# Designing a minibinder for an ascorbate-specific EIIA protein

A histidine sits in a loop of the ascorbate-specific PTS system EIIA component from *Brachyspira*, close to an arginine and a hydrophobic patch of methionines and leucines. This surface is the target for a 71-residue helical minibinder.

Target sequence: MLKELIRNKIDIVDSVDNWEEAIKKGAELLIENKCIEPRYVDNIIKNIKESGPYIVLGDGMAMSHARPEDGVIKNGITLLKIKNGVDFDEKNKIFLLFTLAAENNDNHQELMEEIADLLNESEKIKRIMYDELTDLEIYDIILQ

Starting binder: MSEEEREEFREEILEELEEVIEIIESGVDLSEEERRRVIKRLLKLHLEITILFPEMREEQEEIKEYLRRLR

Computed backbone of the complex, before any changes:
Amino acid sequence: MLKELIRNKIDIVDSVDNWEEAIKKGAELLIENKCIEPRYVDNIIKNIKESGPYIVLGDGMAMSHARPEDGVIKNGITLLKIKNGVDFDEKNKIFLLFTLAAENNDNHQELMEEIADLLNESEKIKRIMYDELTDLEIYDIILQ
Amino acid sequence: MSEEEREEFREEILEELEEVIEIIESGVDLSEEERRRVIKRLLKLHLEITILFPEMREEQEEIKEYLRRLR
Repeated sequence: MLKELIRNKIDIVDSVDNWEEAIKKGAELLIENKCIEPRYVDNIIKNIKESGPYIVLGDGMAMSHARPEDGVIKNGITLLKIKNGVDFDEKNKIFLLFTLAAENNDNHQELMEEIADLLNESEKIKRIMYDELTDLEIYDIILQ
Repeated sequence: MSEEEREEFREEILEELEEVIEIIESGVDLSEEERRRVIKRLLKLHLEITILFPEMREEQEEIKEYLRRLR
């Protein structure tokens, strides 16, 4: 599931201006592929302003998301690699920003399991985060 | 998901988190395979909480701290 959803949804930038722009940039391909309504992005930003950066996973990673009812159309995931990182707060600089649209149904368990498996593959994550790679090379690493 | 189903899932998440914490705090050394499995359980819990129950801030921070200790 994850491998099909993230196909052609990987982007690389040197820098973004701030965490709000990172959220918007990370969600572009989900909007283009009709996985989310644009309001989903607004809801993520609102949630972070109200509750802090709940999306931070640690180790330079974050998973941008909101509740399914806040604008998810269908399952989707993107990866935005930010080579120079972006600060979400004083403690959290993010280099790998995933954006997740998960449908509100029992089938999302398989997707969460596969995402957790990927995030737990520390050697793959280190290669993705630190090596000079193209989007296709990053995708190949995720597939391995 | 209904509000009742959501609350049941919240309880399941809290039970799973308690179980994982008990393993970590048991004082027993984890094999590499056991350590990887515990990290995966924590990652899955973190994702589920942040998606479905973003208000559970204490649990989110607790999970991040355990991940930092284990990874």

The structures and binding effects described here are computed estimates, and it would take experiments to confirm them.

The binder's second helix lies across the site, reaching from that histidine, His65, to the target helix that carries Met112 and Asn120. Each candidate makes one change to the incumbent, the best design so far, and is compared with it.

## Phenylalanine 9 to aspartate

Phe9, on the binder's first helix, only grazes the target's Gln109. With aspartate there, predicted stability is about the same, and the incumbent stays. Asp9 makes no lasting contact, while the binder's Glu48 gains a hydrogen bond to Gln109. The ring seems to contribute little in this design.

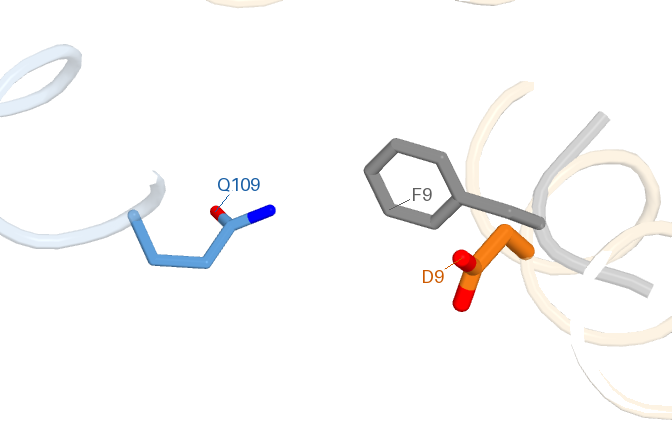
Phenylalanine 9 to aspartate near Gln109, with the old side chain in gray, the new one in orange and target residues in blue. Throughout, dashed lines are the polar contacts of just the one model drawn; a bond that most other predictions lack is treated as absent in the text.

## Proline 54 to aspartate

Pro54, in the loop after the binder's second helix, rests against the target's Arg67. Aspartate is predicted to destabilize the complex severely and is dropped. The model can no longer place the binder reliably. An acid might seem a natural partner for arginine, but proline's ring may matter more, both as a packing surface and as a backbone restraint.

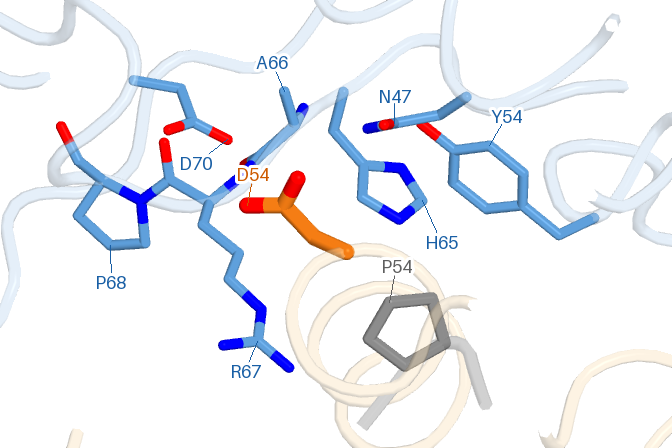
Proline 54 to aspartate, overlaid on the incumbent's pose near the target's Tyr54, His65 and Arg67.

## Lysine 44 to arginine

The binder's Lys44, on the second helix, hydrogen-bonds to the target's Gln109 and forms a salt bridge with Glu113. Arginine leaves binding about as likely, by the model, so lysine stays. Arg44 keeps the salt bridge and lies against Met112, but gives up the hydrogen bond. The binder's Ile51 also reaches the target's Pro68. Either positive side chain appears to serve.

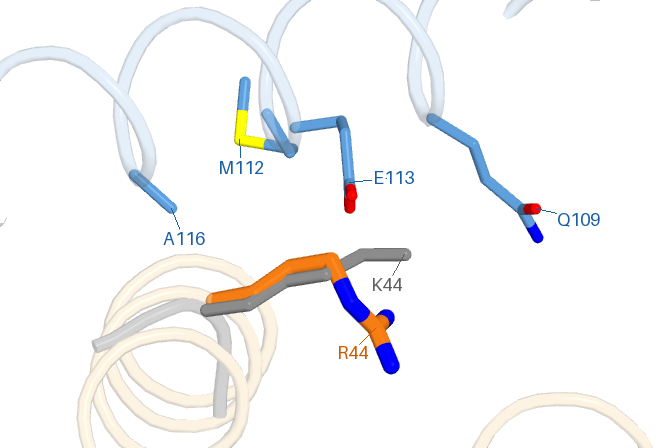
Lysine 44 to arginine beside the target's Gln109, Met112 and Glu113.

## Proline 54 to serine

This candidate puts a small, neutral side chain where the binder's Pro54 meets the target's Arg67. It is far less likely to bind, by the model, and is discarded. No dependable pose emerges, which suggests that aspartate's charge is not the whole problem.

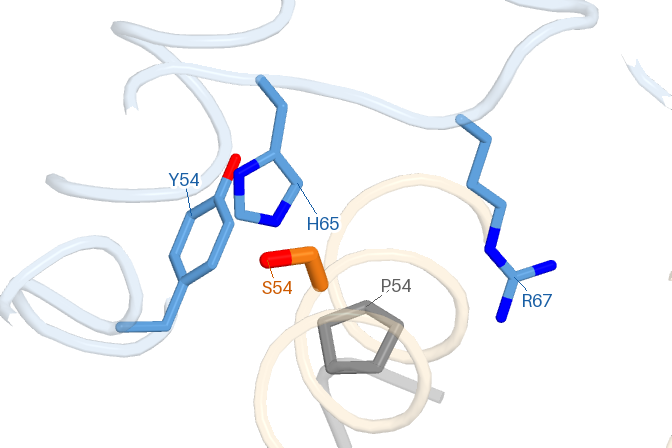
Proline 54 to serine, overlaid on the incumbent's pose beside the target's Tyr54, His65 and Arg67.

## Proline 54 to tryptophan

Tryptophan offers the target's Arg67 a broad aromatic face in place of the binder's compact proline. The change is predicted to destabilize the complex greatly, and proline stays. Again the binder's position is uncertain. Since acidic, small and aromatic replacements fare alike, proline's particular shape probably supports this turn.

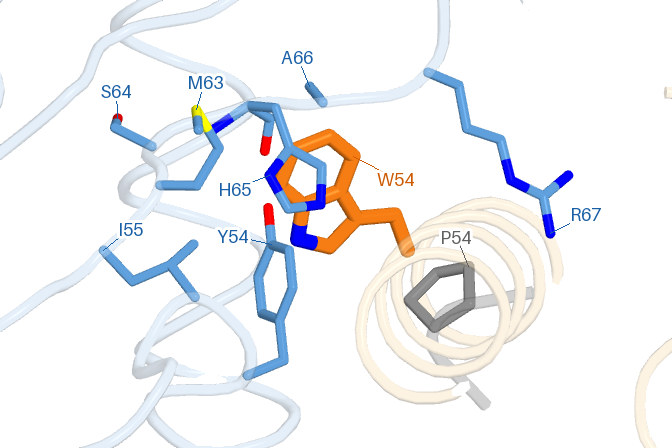
Proline 54 to tryptophan, overlaid on the incumbent's pose near the target's Tyr54, His65 and Arg67.

## Phenylalanine 9 to valine

Valine replaces the binder ring that brushes the target's Gln109. Predicted stability hardly moves, and the incumbent holds. Like aspartate, Val9 has no consistent target contact, and the binder's Glu48 bonds to Gln109.

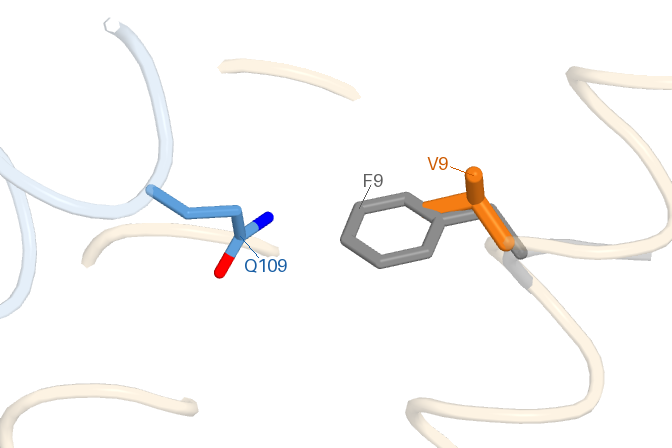
Phenylalanine 9 to valine near the target's Gln109.

## Leucine 47 to alanine

Leu47, on the binder's second helix, nestles against the target's Met63 and Ile115. Trimming it to alanine makes the binder much less likely to bind, by the model, so leucine remains. There is no trustworthy pose to inspect, but a lone methyl group would presumably leave this hydrophobic hollow underfilled.

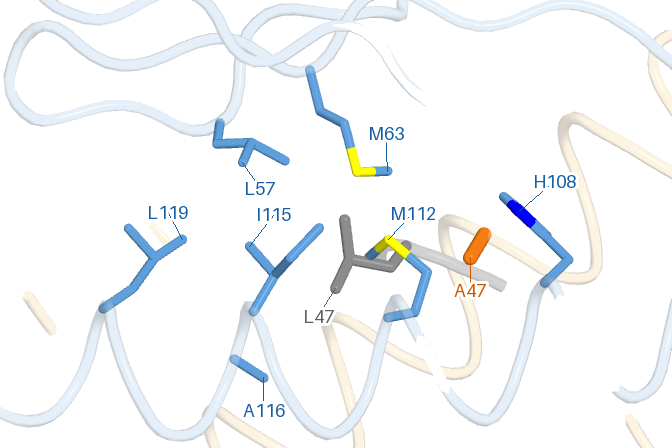
Leucine 47 to alanine among the target's Met63, Met112, Ile115 and Leu119.

## Isoleucine 51 to proline

Near the end of the binder's second helix, Ile51 touches the target's His65 and Met112. Proline is predicted to leave stability roughly unchanged and is not adopted. Pro51 contacts His65 and Ala66 and makes a backbone hydrogen bond to Arg67, while the binder's Glu55 loses its salt bridge to that arginine. The gains and losses may cancel.

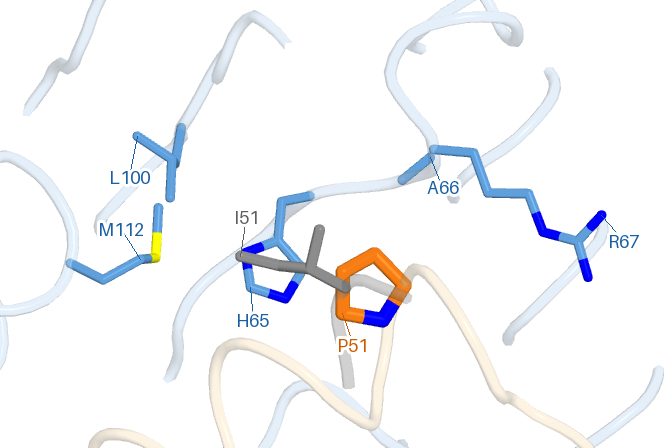
Isoleucine 51 to proline beside the target's His65, Ala66, Arg67 and Met112.

## Arginine 36 to glutamate

Arg36, early in the binder's second helix, makes a backbone hydrogen bond to the target's Asn120. Reversing its charge is predicted to destabilize the complex, and arginine stays. The model finds no reliable placement. Repulsion from nearby target acids, Asp117 and Glu121, is a possible cause.

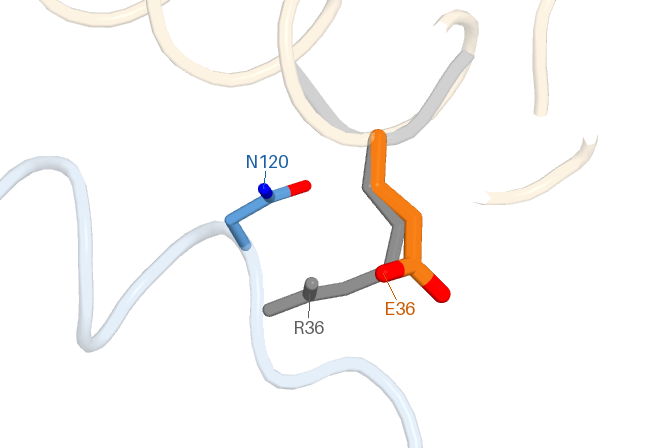
Arginine 36 to glutamate, overlaid on the incumbent's pose beside the target's Asn120.

## Histidine 46 to tyrosine

His46, on the binder's second helix, leans on the target's Leu57. Tyrosine is predicted to stabilize the complex, and this candidate becomes the incumbent.

Tyr46 keeps the Leu57 contact and adds a hydrogen bond to the backbone of the target's Tyr54. Its longer reach probably lets one side chain do both jobs. Elsewhere, the binder's Glu48 bonds to Gln109, Ile51 meets Pro68 and Leu52 meets Asn104.

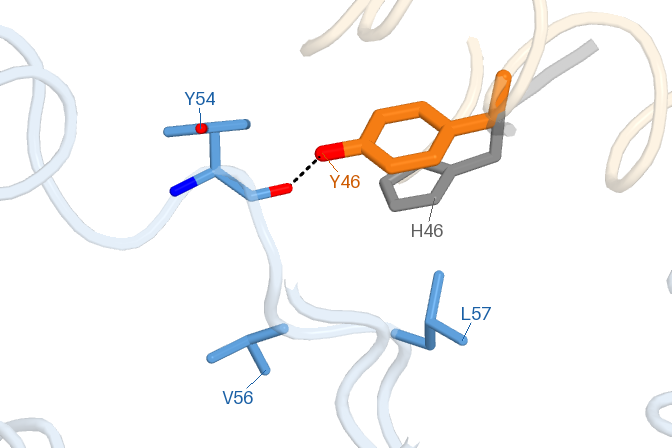
Histidine 46 to tyrosine beside the target's Tyr54, Val56 and Leu57.

## Leucine 52 to arginine

Leu52, at the end of the binder's second helix, sits against the target's Pro68, Asn104 and His108. The arginine version is less likely to bind, by the model, and is set aside.

Arg52 hydrogen-bonds to Asn104 and His108 but leaves Pro68. The binder's Glu48 switches its bond from Gln109 to His108, Phe9 loses Gln109, and Leu47 gains Met112. The new polar contacts apparently fail to repay the lost hydrophobic packing.

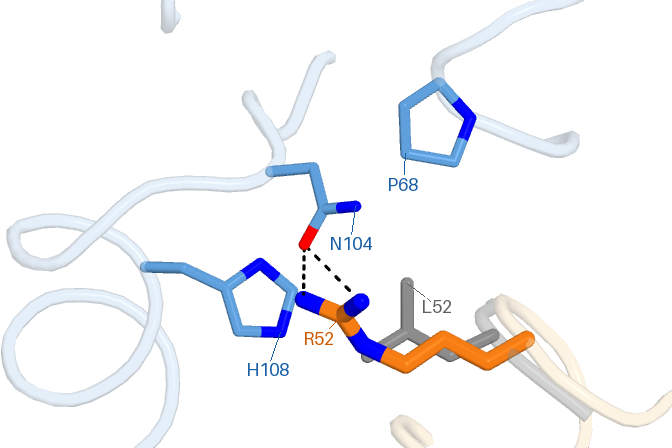
Leucine 52 to arginine among the target's Pro68, Asn104 and His108.

## Arginine 6 to tyrosine

Arg6, on the binder's first helix, starts out near the target's like-charged Arg67 and has no persistent contact in the incumbent. Tyrosine is predicted to stabilize the complex greatly, and it is carried forward alongside Tyr46.

Tyr6 hydrogen-bonds to the target's Asn104, which the binder's Leu52 no longer touches. The gain plausibly comes from anchoring the first helix, perhaps helped by removing a positive charge near Arg67.

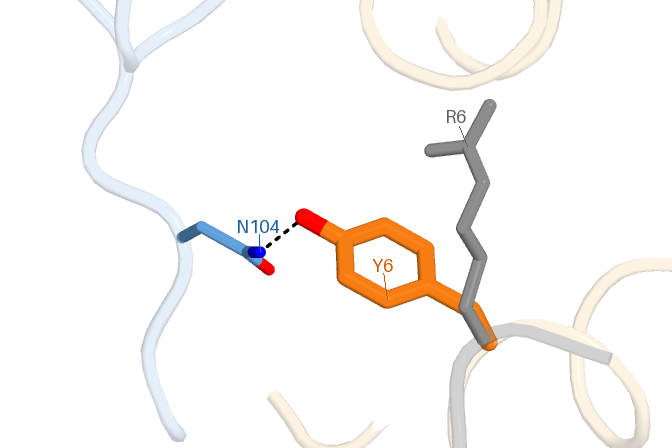
Arginine 6 to tyrosine beside the target's Asn104.

## Leucine 52 to phenylalanine

The binder's Leu52 now touches the target's Pro68 and His108. With phenylalanine, the design is more likely to bind, by the model, and takes over as incumbent.

Phe52 keeps both partners, and its flat face may fit their rings better. Around it, the binder's Met1 forms a backbone-to-backbone hydrogen bond with Asn104, Ile51 reaches Ala102, and Phe9 moves from Gln109 to His108.

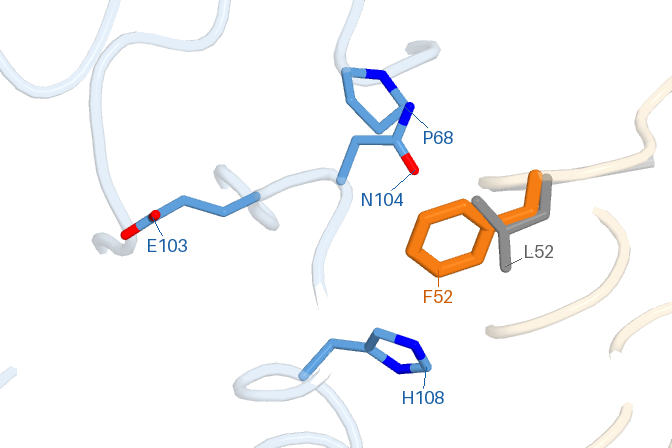
Leucine 52 to phenylalanine among the target's Pro68, Asn104 and His108.

## Glutamate 48 to isoleucine

Glu48, on the binder's second helix, lies against the target's Met112. Isoleucine is predicted to destabilize the complex, so glutamate remains. Ile48 still touches Met112, and the binder's Leu47 joins it there, but Met1 and Tyr6 both lose their hydrogen bonds to the target's Asn104. A locally reasonable hydrophobic pairing seems to unsettle the first helix.

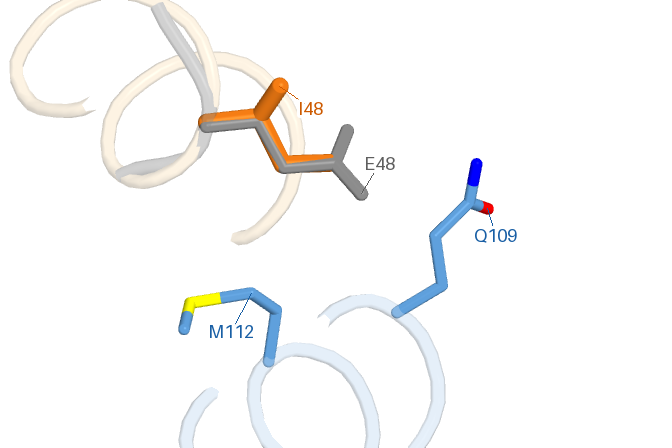
Glutamate 48 to isoleucine beside the target's Gln109 and Met112.

## Phenylalanine 9 to leucine

In this incumbent, the binder's Phe9 rests on the target's His108. Leucine makes binding less likely, by the model, and is not kept. Leu9 touches the same histidine, so the contacts alone do not explain the loss. The ring may count for more now than when it only skimmed Gln109.

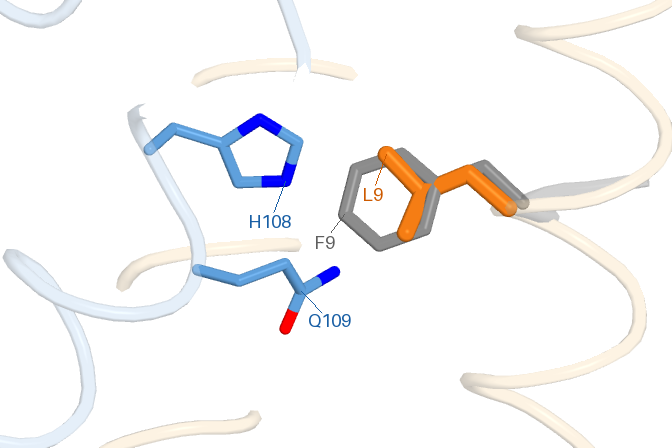
Phenylalanine 9 to leucine beside the target's His108 and Gln109.

## Isoleucine 51 to valine

The binder's Ile51 is now surrounded by the target's His65, Pro68, Ala102 and Met112. Valine gives much the same predicted stability, and the incumbent stands. Val51 loses only Ala102, suggesting that this contact is dispensable.

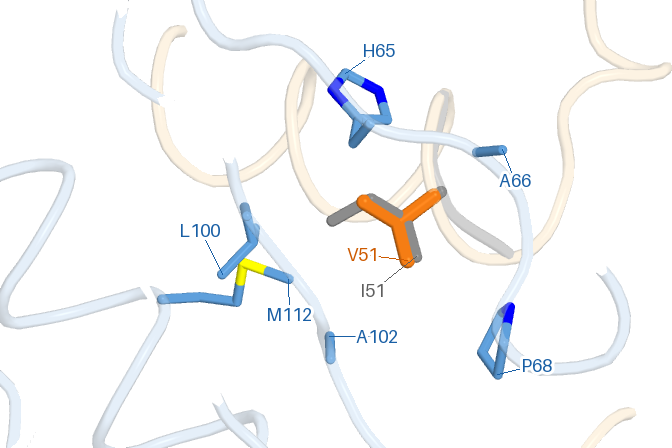
Isoleucine 51 to valine among the target's His65, Pro68, Ala102 and Met112.

## Arginine 36 to tyrosine

This change puts a neutral ring at binder position 36, where arginine makes a backbone hydrogen bond to the target's Asn120. It is predicted to destabilize the complex sharply and is dropped. Tyr36 keeps the bond and adds packing against Asn120, while the binder's Lys44 loses its bond to Gln109. Those shifts hardly explain so large a loss, and the missing positive charge may contribute.

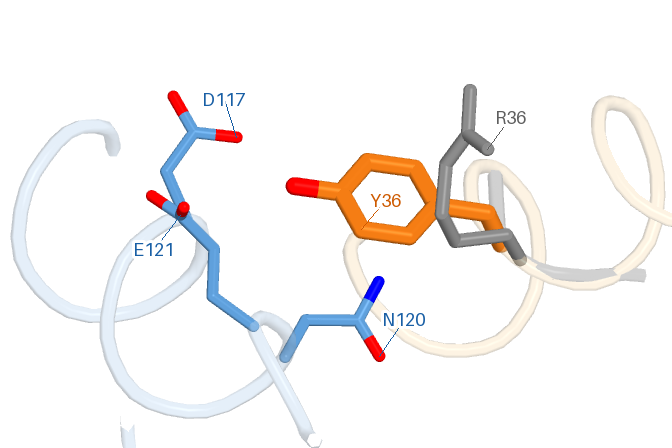
Arginine 36 to tyrosine near the target's Asp117, Asn120 and Glu121.

## Arginine 36 to lysine

Lysine puts a different positive side chain in place of the binder's Arg36, beside the target's Asn120. Binding is about equally likely, by the model, so arginine stays. The backbone hydrogen bond persists. Set against glutamate and tyrosine, this points to a preference for positive charge.

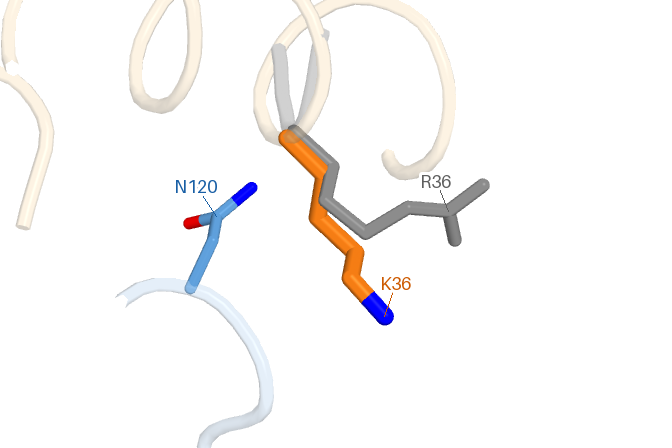
Arginine 36 to lysine beside the target's Asn120.

## The final design

The best design carries three changes: histidine 46 to tyrosine, arginine 6 to tyrosine and leucine 52 to phenylalanine. By the model, it is far more likely to bind than the starting design, and its interface is confidently predicted.

Final binder: MSEEEYEEFREEILEELEEVIEIIESGVDLSEEERRRVIKRLLKLYLEITIFFPEMREEQEEIKEYLRRLR

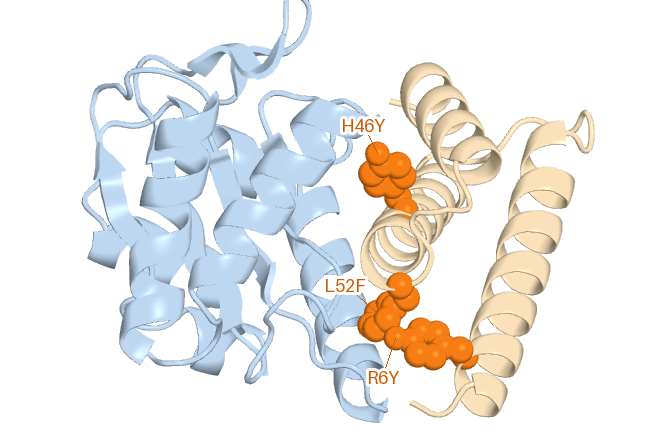
The final complex, with the target in pale blue, the binder in pale orange and the changed side chains as orange spheres.

## What this target wants

The predictions favor a substantial hydrophobic side chain at binder position 47, against the target's Met63, and proline at 54, against Arg67. Between them, the binder's Thr50 hydrogen-bonds to the target's His65, while position 51 tolerates isoleucine, valine or proline.

Aromatic residues suit the surrounding sites. The binder's Tyr46 covers the target's Leu57 and bonds to the Tyr54 backbone, and Tyr6 bonds to Asn104. Phe52 rests on the target's Pro68 and His108, with Phe9 also meeting His108 in the final design.

Along the target's acidic helix, the model favors lysine or arginine at binder positions 36 and 44. The binder's Lys40 pairs with Glu113 and Asp117 there, and Arg71 pairs with the target's Asp59 in a separate loop, though neither is varied here.

The predictions argue against shrinking Leu47, replacing Pro54, removing the positive charge at 36, or putting arginine at 52, isoleucine at 48 or leucine at 9. An added contact helps little if it costs a better one elsewhere.